# Fitting an Antibody to an HTH LytTR-Type Domain

How do you grip a surface where greasy side chains sit among lysines, histidines and exposed backbone? A binder must cover the nonpolar patches without stranding the polar groups beside them. That is the problem our antibody Fv faces on an HTH LytTR-type domain-containing protein from Bacteroidota. Every structure and outcome here comes from prediction, not measurement, and real binding may differ.

The target: MRTHTNQMPNASKIAYPYLFEKCPPELADKPKYNVTIPTGDILFIEAQVNYSVIYQHHKPAKVFSITIKNLLPRLEAKANHFIRVHKAYIINIHYVAEYTNKFIILKSGKSIPISKRRWKEVNNALSTFGFYVKAA

The starting antibody: VH: EVQLQQSGPVLVKPGASVKISCKASGYNFILNLLHWVRQSNGKSLEWIGRIIPYNSKTSYKHNFKDKASLTVDKSSSTAYMELHSLTSEDSAVYYCAREQLDYWGQGTTLTVSS VL: QAVVTQESALTTSPGETVTLTCRSSTGKVADDDFFNWVQEKPDHLFTGLIAGTGNRLPGVPARFSGSLIGDKAALTITGAQTEDEAIYFCALILDLGYVFGGGTKLTVL

In silico complex, binder last:
């Protein structure tokens, strides 16, 4: 099994595209949100019933009234290192530390489950970035 | 409500082995990593290692690789730490803690005395 | 290996804002390094406060916040209360394990 560590650039040194270039339509009639989220700051996104929680590197999480189903295409338009691994989770591949056939373990120490039906796709994506699965 | 219930205090002689238990409730035991930490002299904390309950894979701090053995029993949602070849320097309070160190057991006091 | 350094003690008053800090002995924190904060109250009562450097754990009062300030992790208590008198440990994630600081004793007078 080959190994390759994908070094994440320091977010303060690299300009990343923003998730929202302007206030998304879903939030147009809400109190003014701080919609400034550099994609490089995103660790993972967790689905809640009618909203998403965006967990950030070194910053507090932000909550948006947008589902992860609707967020994923916006992320994919901005970068190739986001993947939906579970019905409730999108992860940033740049913050992966290791994974098994059941879990992704982020560099923050948080474990994120992988849906059984998504395993092949997730493993292929992580392998493309030079990661390897820990022996089951 | 998340709880981590540890086994009671232990007094043993040098050279002995001991097995400390940590029973989890109130959350999905299999889906969460579990860490073991010790506190010596009531002050300094040392990370010992962690276990992934799903597949029993372990990782240890280098100096604990020959001292500690971590296991789980999935059916009872219980984690175990066996400590080997005990010396007085191993006297401490030992804790299990859930991933991200959010919930901790009440601690197990280990006294190694001749 | 890495040594994590914290203030040994700090004193504050109820209602004041106090900031506890934590840094690695190497003098450099890689951008992908993460810190956790844990509170110890009397009789070995440990609870997590902050994970991922800035993410407040569920059930933790809003007065607790975590951040990265320069090369240090910071725990800020905005409007300290007498019940916040405790020992606070910082934990750096290194090689998927933890390196703890020596703890900061916070006194609230």
């Amino acid at each position: 099994m080959r190994t390759h560590t994908n070094q994440m650039p320091n977010a303060s040194k690299i300009a990343y595209p923003y998730l929202f270039e302007k206030c998304p339509p879903e939030l147009a009639d809400k109190p003014k949100y701080n919609v400034t989220i550099p994609t490089g700051d995103i660790l993972f996104i967790e689905a809640q019933v009618n909203y998403s929680v965006i967990y950030q590197h070194h910053k507090p999480a932000k909550v948006f009234s947008i589902t992860i189903k609707n967020l994923l295409p916006r992320l994919e338009a901005k970068a190739n290192h986001f993947i939906r691994v579970h019905k409730a989770y999108i992860i940033n591949i740049h913050y992966v530390a290791e994974y098994t056939n059941k879990f992704i373990i982020l560099k923050s120490g948080k474990s994120i489950p992988i849906s059984k039906r998504r395993w092949k796709e997730v493993n292929n994506a992580l392998s493309t970035f030079g990661f390897y699965v820990k022996a089951a | 409500e998340v709880q981590l219930q540890q086994s009671g205090p232990v007094l043993v002689k040098p050279g002995a082995s001991v097995k400390i238990s940590c029973k989890a409730s109130g959350y999905n035991f299999i889906l969460n990593l579990l860490h073991w930490v010790r506190q010596s002299n009531g002050k300094s904390l040392e990370w010992i290692g962690r276990i992934i309950p799903y597949n029993s894979k372990t990782s240890y701090k280098h100096n604990f690789k020959d001292k500690a053995s971590l296991t789980v029993d999935k059916s009872s949602s219980t984690a175990y730490m066996e400590l080997h070849s005990l010396t007085s320097e191993d006297s401490a309070v030992y804790y299990c803690a859930r991933e991200q160190l959010d919930y901790w057991g009440q601690g197990t006091t280990l006294t190694v005395s001749s | 290996q890495a040594v994590v350094t914290q203030e040994s003690a700090l004193t504050t008053s109820p209602g004041e804002t106090v900031t506890l800090t934590c840094r690695s002995s190497t003098g450099k924190v890689a951008d992908d390094d993460f810190f956790n904060w844990v509170q110890e109250k009397p009789d070995h009562l440990f609870t997590g406060l902050i994970a991922g450097t800035g993410n407040r754990l569920p059930g933790v009062p809003a007065r607790f916040s975590g951040s990265l300030i320069g090369d240090k992790a910071a725990l800020t208590i905005t409007g300290a209360q007498t019940e916040d008198e405790a020992i606070y440990f910082c934990a750096l994630i290194l090689d998927l394990g933890y390196v703890f600081g020596g703890g900061t004793k916070l006194t609230v007078l």

Residues are numbered sequentially along each chain. Each variant is built on, and compared with, the best design so far, our baseline.

## The light-chain loops and the histidine pair

We begin with heavy-chain Asn55 to Ala, light-chain Asp31 to Ser and light-chain Leu96 to Phe. Asn55 grazes target Thr100 and Ala135, Asp31 makes backbone hydrogen bonds with target His57 and His58, and Leu96 rests against target Ala97 and Glu98. The variant ranks far worse. No reliable binding pose emerges, so we cannot single out a cause.

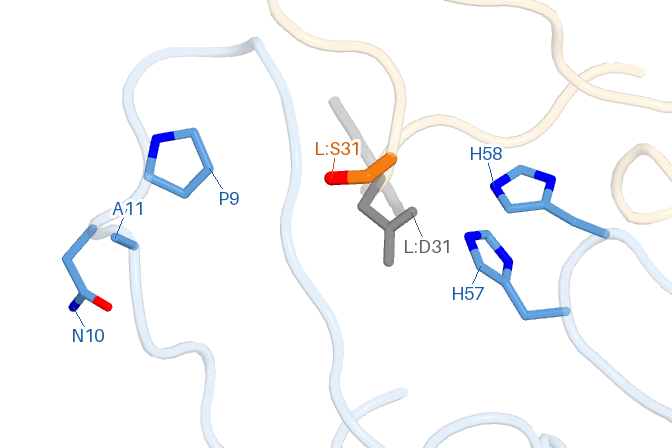
Light-chain Asp31 to Ser near target Asn10, His57 and His58, with the old side chain gray, the new one orange and target residues blue. Only one of the repeated predictions is pictured each time, with dashes for its possible hydrogen bonds; the text counts only contacts that most of the models share.

Next come heavy-chain Ile30 to Leu, heavy-chain Lys57 to Tyr and light-chain Phe34 to Met. Ile30 has no lasting contact, Lys57 brushes target Ala135, and Phe34 nestles among target Leu43, His57, Tyr95, Lys107 and Ser108. Predicted binding is much weaker, with no dependable pose. Flexible methionine may fill that pocket less well than a flat ring.

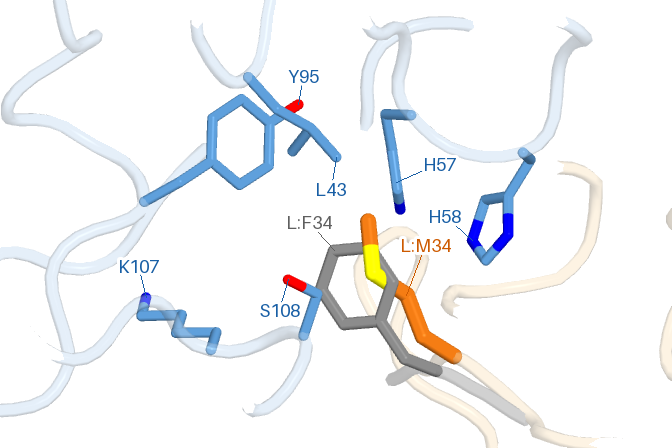
Light-chain Phe34 to Met, overlaid on the baseline pose, among target Leu43, His57, Tyr95 and Lys107.

Now we pair heavy-chain Ile30 to Leu, away from the target, with light-chain Asp31 to Glu at the histidines and light-chain Leu96 to Thr beside target Ala97. This scores far below the baseline, and the pose is uncertain. Both light-chain positions also changed in our first variant, which suggests sensitivity without proving it.

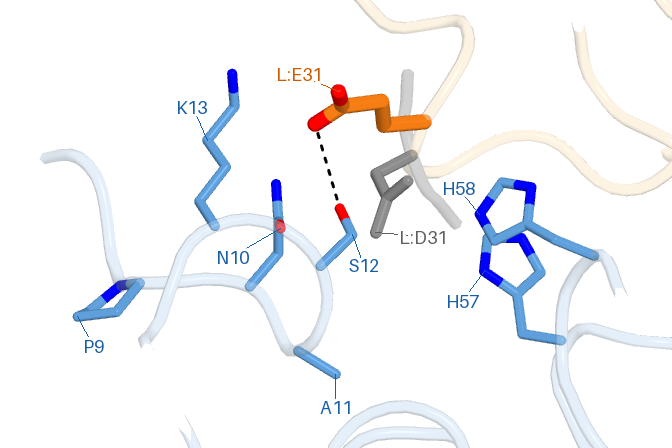
Light-chain Asp31 to Glu beside target Asn10, His57 and His58.

Consider heavy-chain Lys57 to Arg, light-chain Asp33 to Glu and light-chain Gly54 to Ala. Lys57 and Gly54 only skim the target, while Asp33 has a backbone hydrogen bond with target His58. The variant ranks better and becomes the baseline. Ala54 now lies against target His58, Lys59 and Pro60, Arg57 meets target Lys134 despite their like charges, and Glu33 merely grazes target His57. The added methyl plausibly fills a gap, though all three mutations share the result.

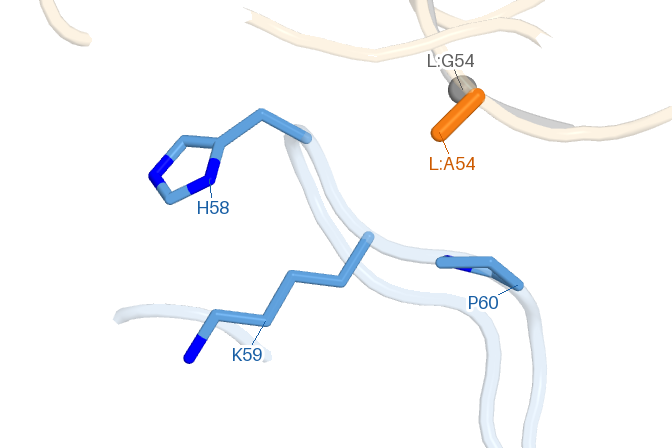
Light-chain Gly54 to Ala beside target His58, Lys59 and Pro60.

## The Phe103 patch and the Tyr95 pocket

We try heavy-chain Leu31 to Phe, heavy-chain Tyr54 to Ser and light-chain Phe34 to Ile. Leu31 and Tyr54 both cover target Lys102 and Phe103, Tyr54 also hydrogen-bonds to target Asn101, and Phe34 occupies its pocket. We expect a much weaker binder. The model cannot place it with confidence, perhaps because two well-buried rings are gone.

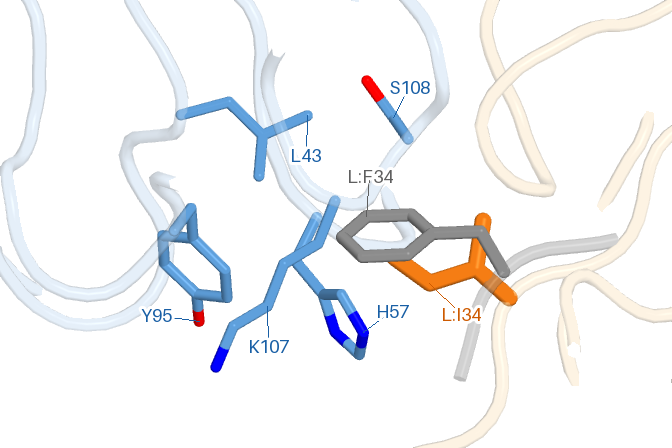
Light-chain Phe34 to Ile, overlaid on the baseline pose, among target Leu43, His57 and Tyr95.

Take heavy-chain Asn55 to Thr, light-chain Lys28 to Thr and light-chain Phe34 to Tyr. Asn55 now hydrogen-bonds to the backbone of target Ala135, Lys28 has no regular partner, and Phe34 touches target Tyr95. The combination is predicted to impair binding severely. With no trustworthy pose, a lost hydrogen bond and an awkward hydroxyl both remain suspects.

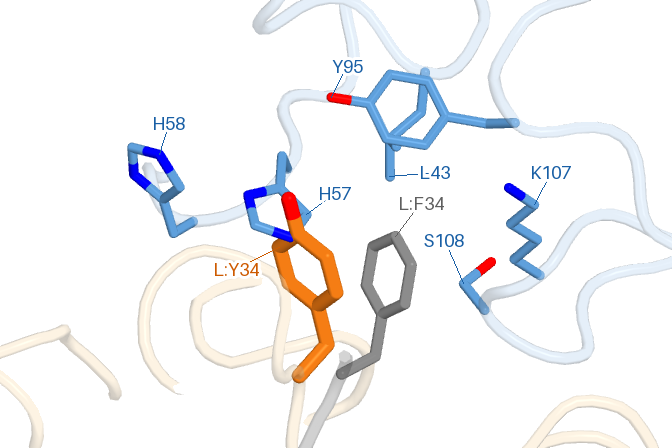
Light-chain Phe34 to Tyr, overlaid on the baseline pose, near target His57, His58 and Tyr95.

Then come heavy-chain Leu31 to Arg, heavy-chain Ile52 to Phe and light-chain Ala30 to Ser. Leu31 and Ile52 flank target Phe103, Ile52 also meets target Ile105, and Ala30 brushes target His57. This variant is predicted to bind more tightly, and we carry all three forward. Arg31 retains the backbone hydrogen bond with target Ser111 and reaches target Pro113, Phe52 keeps isoleucine's partners, and Ser30 stays peripheral. A longer side chain and a broader ring probably cover this nonpolar patch more fully.

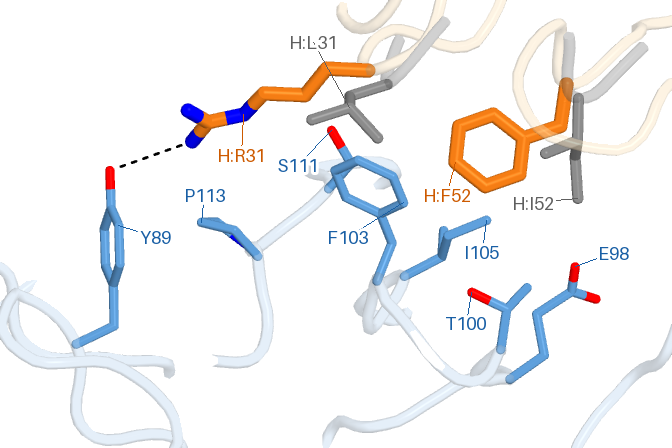
Heavy-chain Leu31 to Arg and Ile52 to Phe around target Phe103, Ile105, Ser111 and Pro113.

In the light chain, we combine Phe34 to Tyr, Gly52 to Ala and Asn55 to Ser. Phe34 fills the pocket, Gly52 skims target Gln56 and His58, and Asn55 hydrogen-bonds to the backbone of target Ala61. The result ranks far worse. Tyr34 gains a hydrogen bond to target His57 but leaves Tyr95, Ser55 loses the Ala61 bond, and Ala52 makes only glancing contact. The new bond apparently cannot repay those losses.

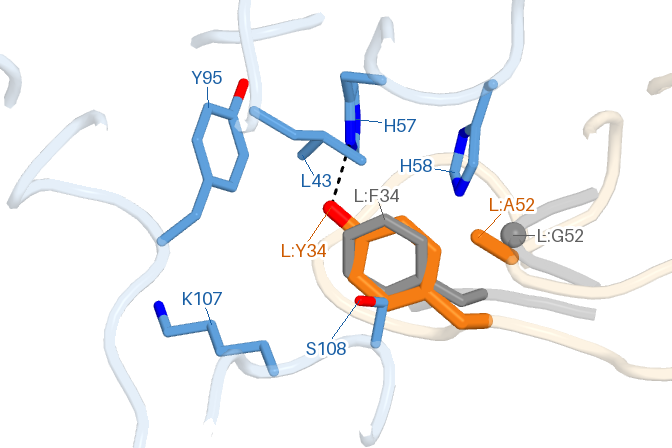
Light-chain Phe34 to Tyr and Gly52 to Ala near target His57, His58, Tyr95 and Ser108.

## The strand at Lys110 and Ser111

In the heavy chain, we change Leu33 to Ser, Phe52 to Tyr and Glu99 to Leu. Leu33 and Phe52 cover target Ile105, while Glu99 hydrogen-bonds to both side chain and backbone of target Ser111. Predicted binding is far weaker. The antibody moves to a different site, around target Glu76 to Asn80. Making nonpolar contacts polar, and a polar contact nonpolar, likely spoils the original match.

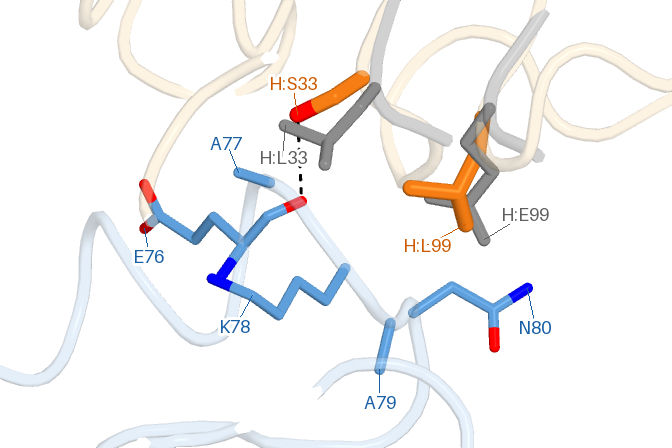
Heavy-chain Glu99 to Leu and Leu33 to Ser, with the old binder overlaid on the new pose, near target Glu76, Lys78 and Asn80.

Staying in the heavy chain, we try Arg31 to Glu, Phe52 to Asn and Gln100 to Glu. Arg31 and Phe52 sit against target Phe103, and Gln100 against target Lys110. The variant scores far below the baseline and finds no convincing pose. Any attraction to the lysine may be outweighed by poorer coverage of Phe103.

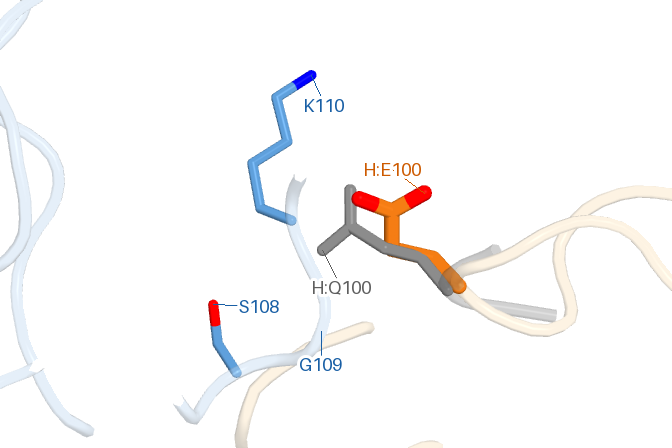
Heavy-chain Gln100 to Glu, overlaid on the baseline pose, beside target Ser108, Gly109 and Lys110.

## Around Lys107 and Ser108

Back in the light chain, we make Ser30 to Gln, Glu33 to Asp and Phe34 to Leu. Ser30 grazes the target histidines, Glu33 now has a backbone hydrogen bond with target His58, and Phe34 spans the pocket. This is expected to be a weaker binder. Gln30 loses contact, Asp33 lacks that bond, and Leu34 misses target Leu43 and Tyr95. Light-chain Asp32 also loses its salt bridge to target Lys107, so an underfilled pocket may unsettle the whole loop.

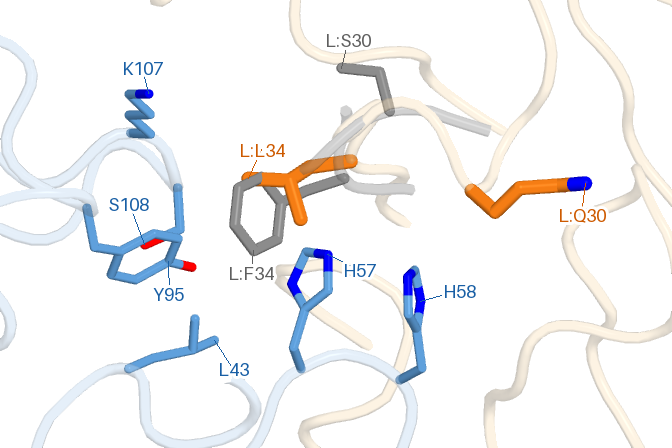
Light-chain Phe34 to Leu and Ser30 to Gln near target Leu43, His57, Tyr95 and Lys107.

Now take heavy-chain Ile30 to Glu, heavy-chain Asn32 to Tyr and light-chain Ile93 to Leu. Ile30 has no steady partner, Asn32 brushes target Ser111, and Ile93 leans on target Ser108. These mutations are predicted to improve binding and join the baseline. Glu30 forms a salt bridge with target Lys102, Tyr32 makes no persistent contact, and Leu93 still meets Ser108. The new charge pair is the likeliest explanation, although it is not tested alone.

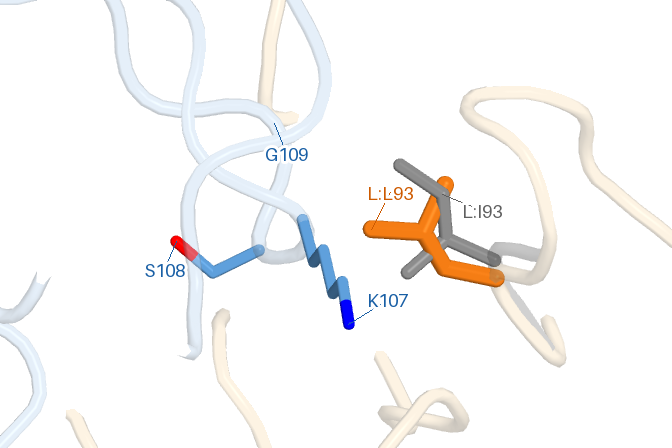
Light-chain Ile93 to Leu beside target Lys107, Ser108 and Gly109.

We follow with heavy-chain Tyr32 to Phe, heavy-chain Gln100 to Leu and light-chain Phe34 to Tyr. Tyr32 is off the interface, Gln100 hydrogen-bonds to the backbone of target Ser108, and Phe34 adjoins that same serine. The variant ranks far worse. The pose shifts, Leu100 lands on target Val49, Tyr34 leaves the pocket, and the Lys102 salt bridge disappears. Leucine's side chain cannot hydrogen-bond, which may help dislodge the antibody.

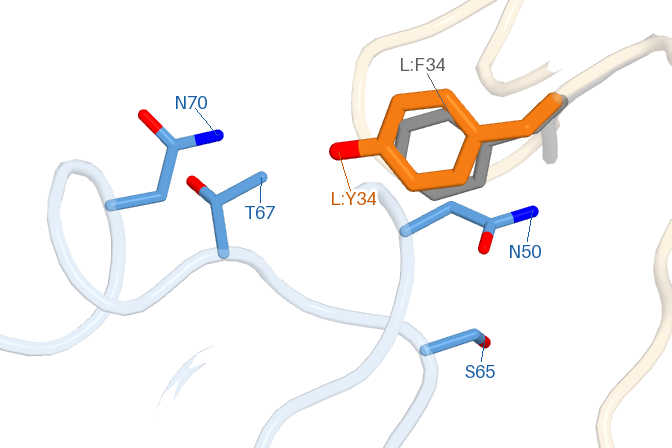
Light-chain Phe34 to Tyr, with the old binder overlaid on the new pose, near target Asn50 and Thr67.

Another light-chain variant carries Ser30 to Thr, Asp32 to Asn and Phe34 to Tyr. Ser30 skims the target histidines, Asp32 pairs with target Lys107, and Phe34 reaches target Tyr95. It scores below the baseline. Thr30 remains marginal, Asn32 trades the salt bridge for a hydrogen bond, and Tyr34 again bonds to target His57 while losing Tyr95. Light-chain Asp31 also loses its backbone bond with His57. Both the missing charge and the altered pocket fit could contribute.

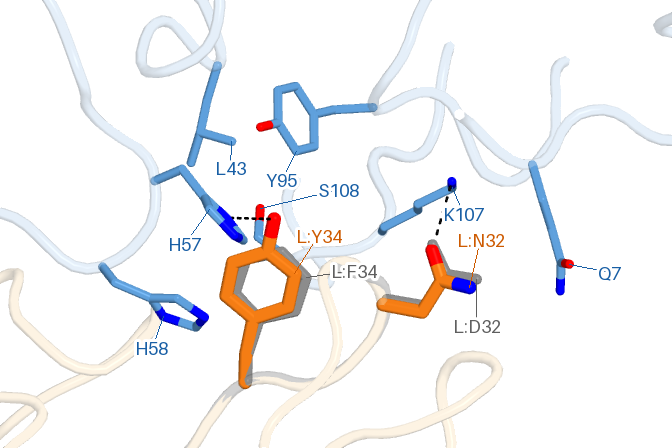
Light-chain Phe34 to Tyr and Asp32 to Asn, with the old binder overlaid on the new pose, near target His57, Tyr95 and Lys107.

## The whole interface

The best design ranks far better than the start, with a confidently predicted interface. It carries the mutations to heavy-chain Glu30, Arg31, Tyr32, Phe52 and Arg57, and to light-chain Ser30, Glu33, Ala54 and Leu93.

Its sequences: VH: EVQLQQSGPVLVKPGASVKISCKASGYNFERYLLHWVRQSNGKSLEWIGRIFPYNSRTSYKHNFKDKASLTVDKSSSTAYMELHSLTSEDSAVYYCAREQLDYWGQGTTLTVSS VL: QAVVTQESALTTSPGETVTLTCRSSTGKVSDDEFFNWVQEKPDHLFTGLIAGTANRLPGVPARFSGSLIGDKAALTITGAQTEDEAIYFCALLLDLGYVFGGGTKLTVL

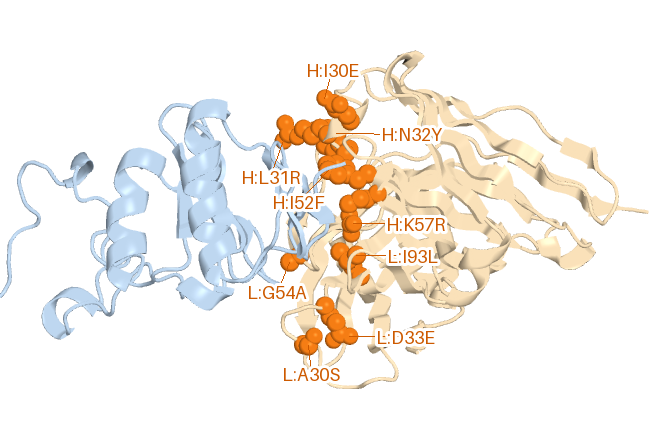
The final complex, with the target pale blue, the binder pale orange and side chains that differ from the start as orange spheres.

What does this target want? Since mutations always came in groups, our lessons are inferences. The predictions favor phenylalanine at light-chain 34, in the pocket lined by target Leu43, His57 and Tyr95; every variant replacing it ranks worse. They favor broad coverage of target Phe103 and Ile105 by heavy-chain Arg31, Leu33, Phe52 and Tyr54, and a small methyl from light-chain Ala54 against target Pro60.

Around these patches, they favor complementary charges: heavy-chain Glu30 with target Lys102, light-chain Asp32 with target Lys107, and heavy-chain Arg57 with target Glu98. Heavy-chain Glu99 and Gln100, with light-chain Asp31 and Asn55, supply hydrogen bonds worth preserving. The changes to avoid, by these predictions, are adding a hydroxyl to the pocket ring, shrinking the buried aromatics into smaller side chains, and putting leucine where the target's backbone needs a polar partner.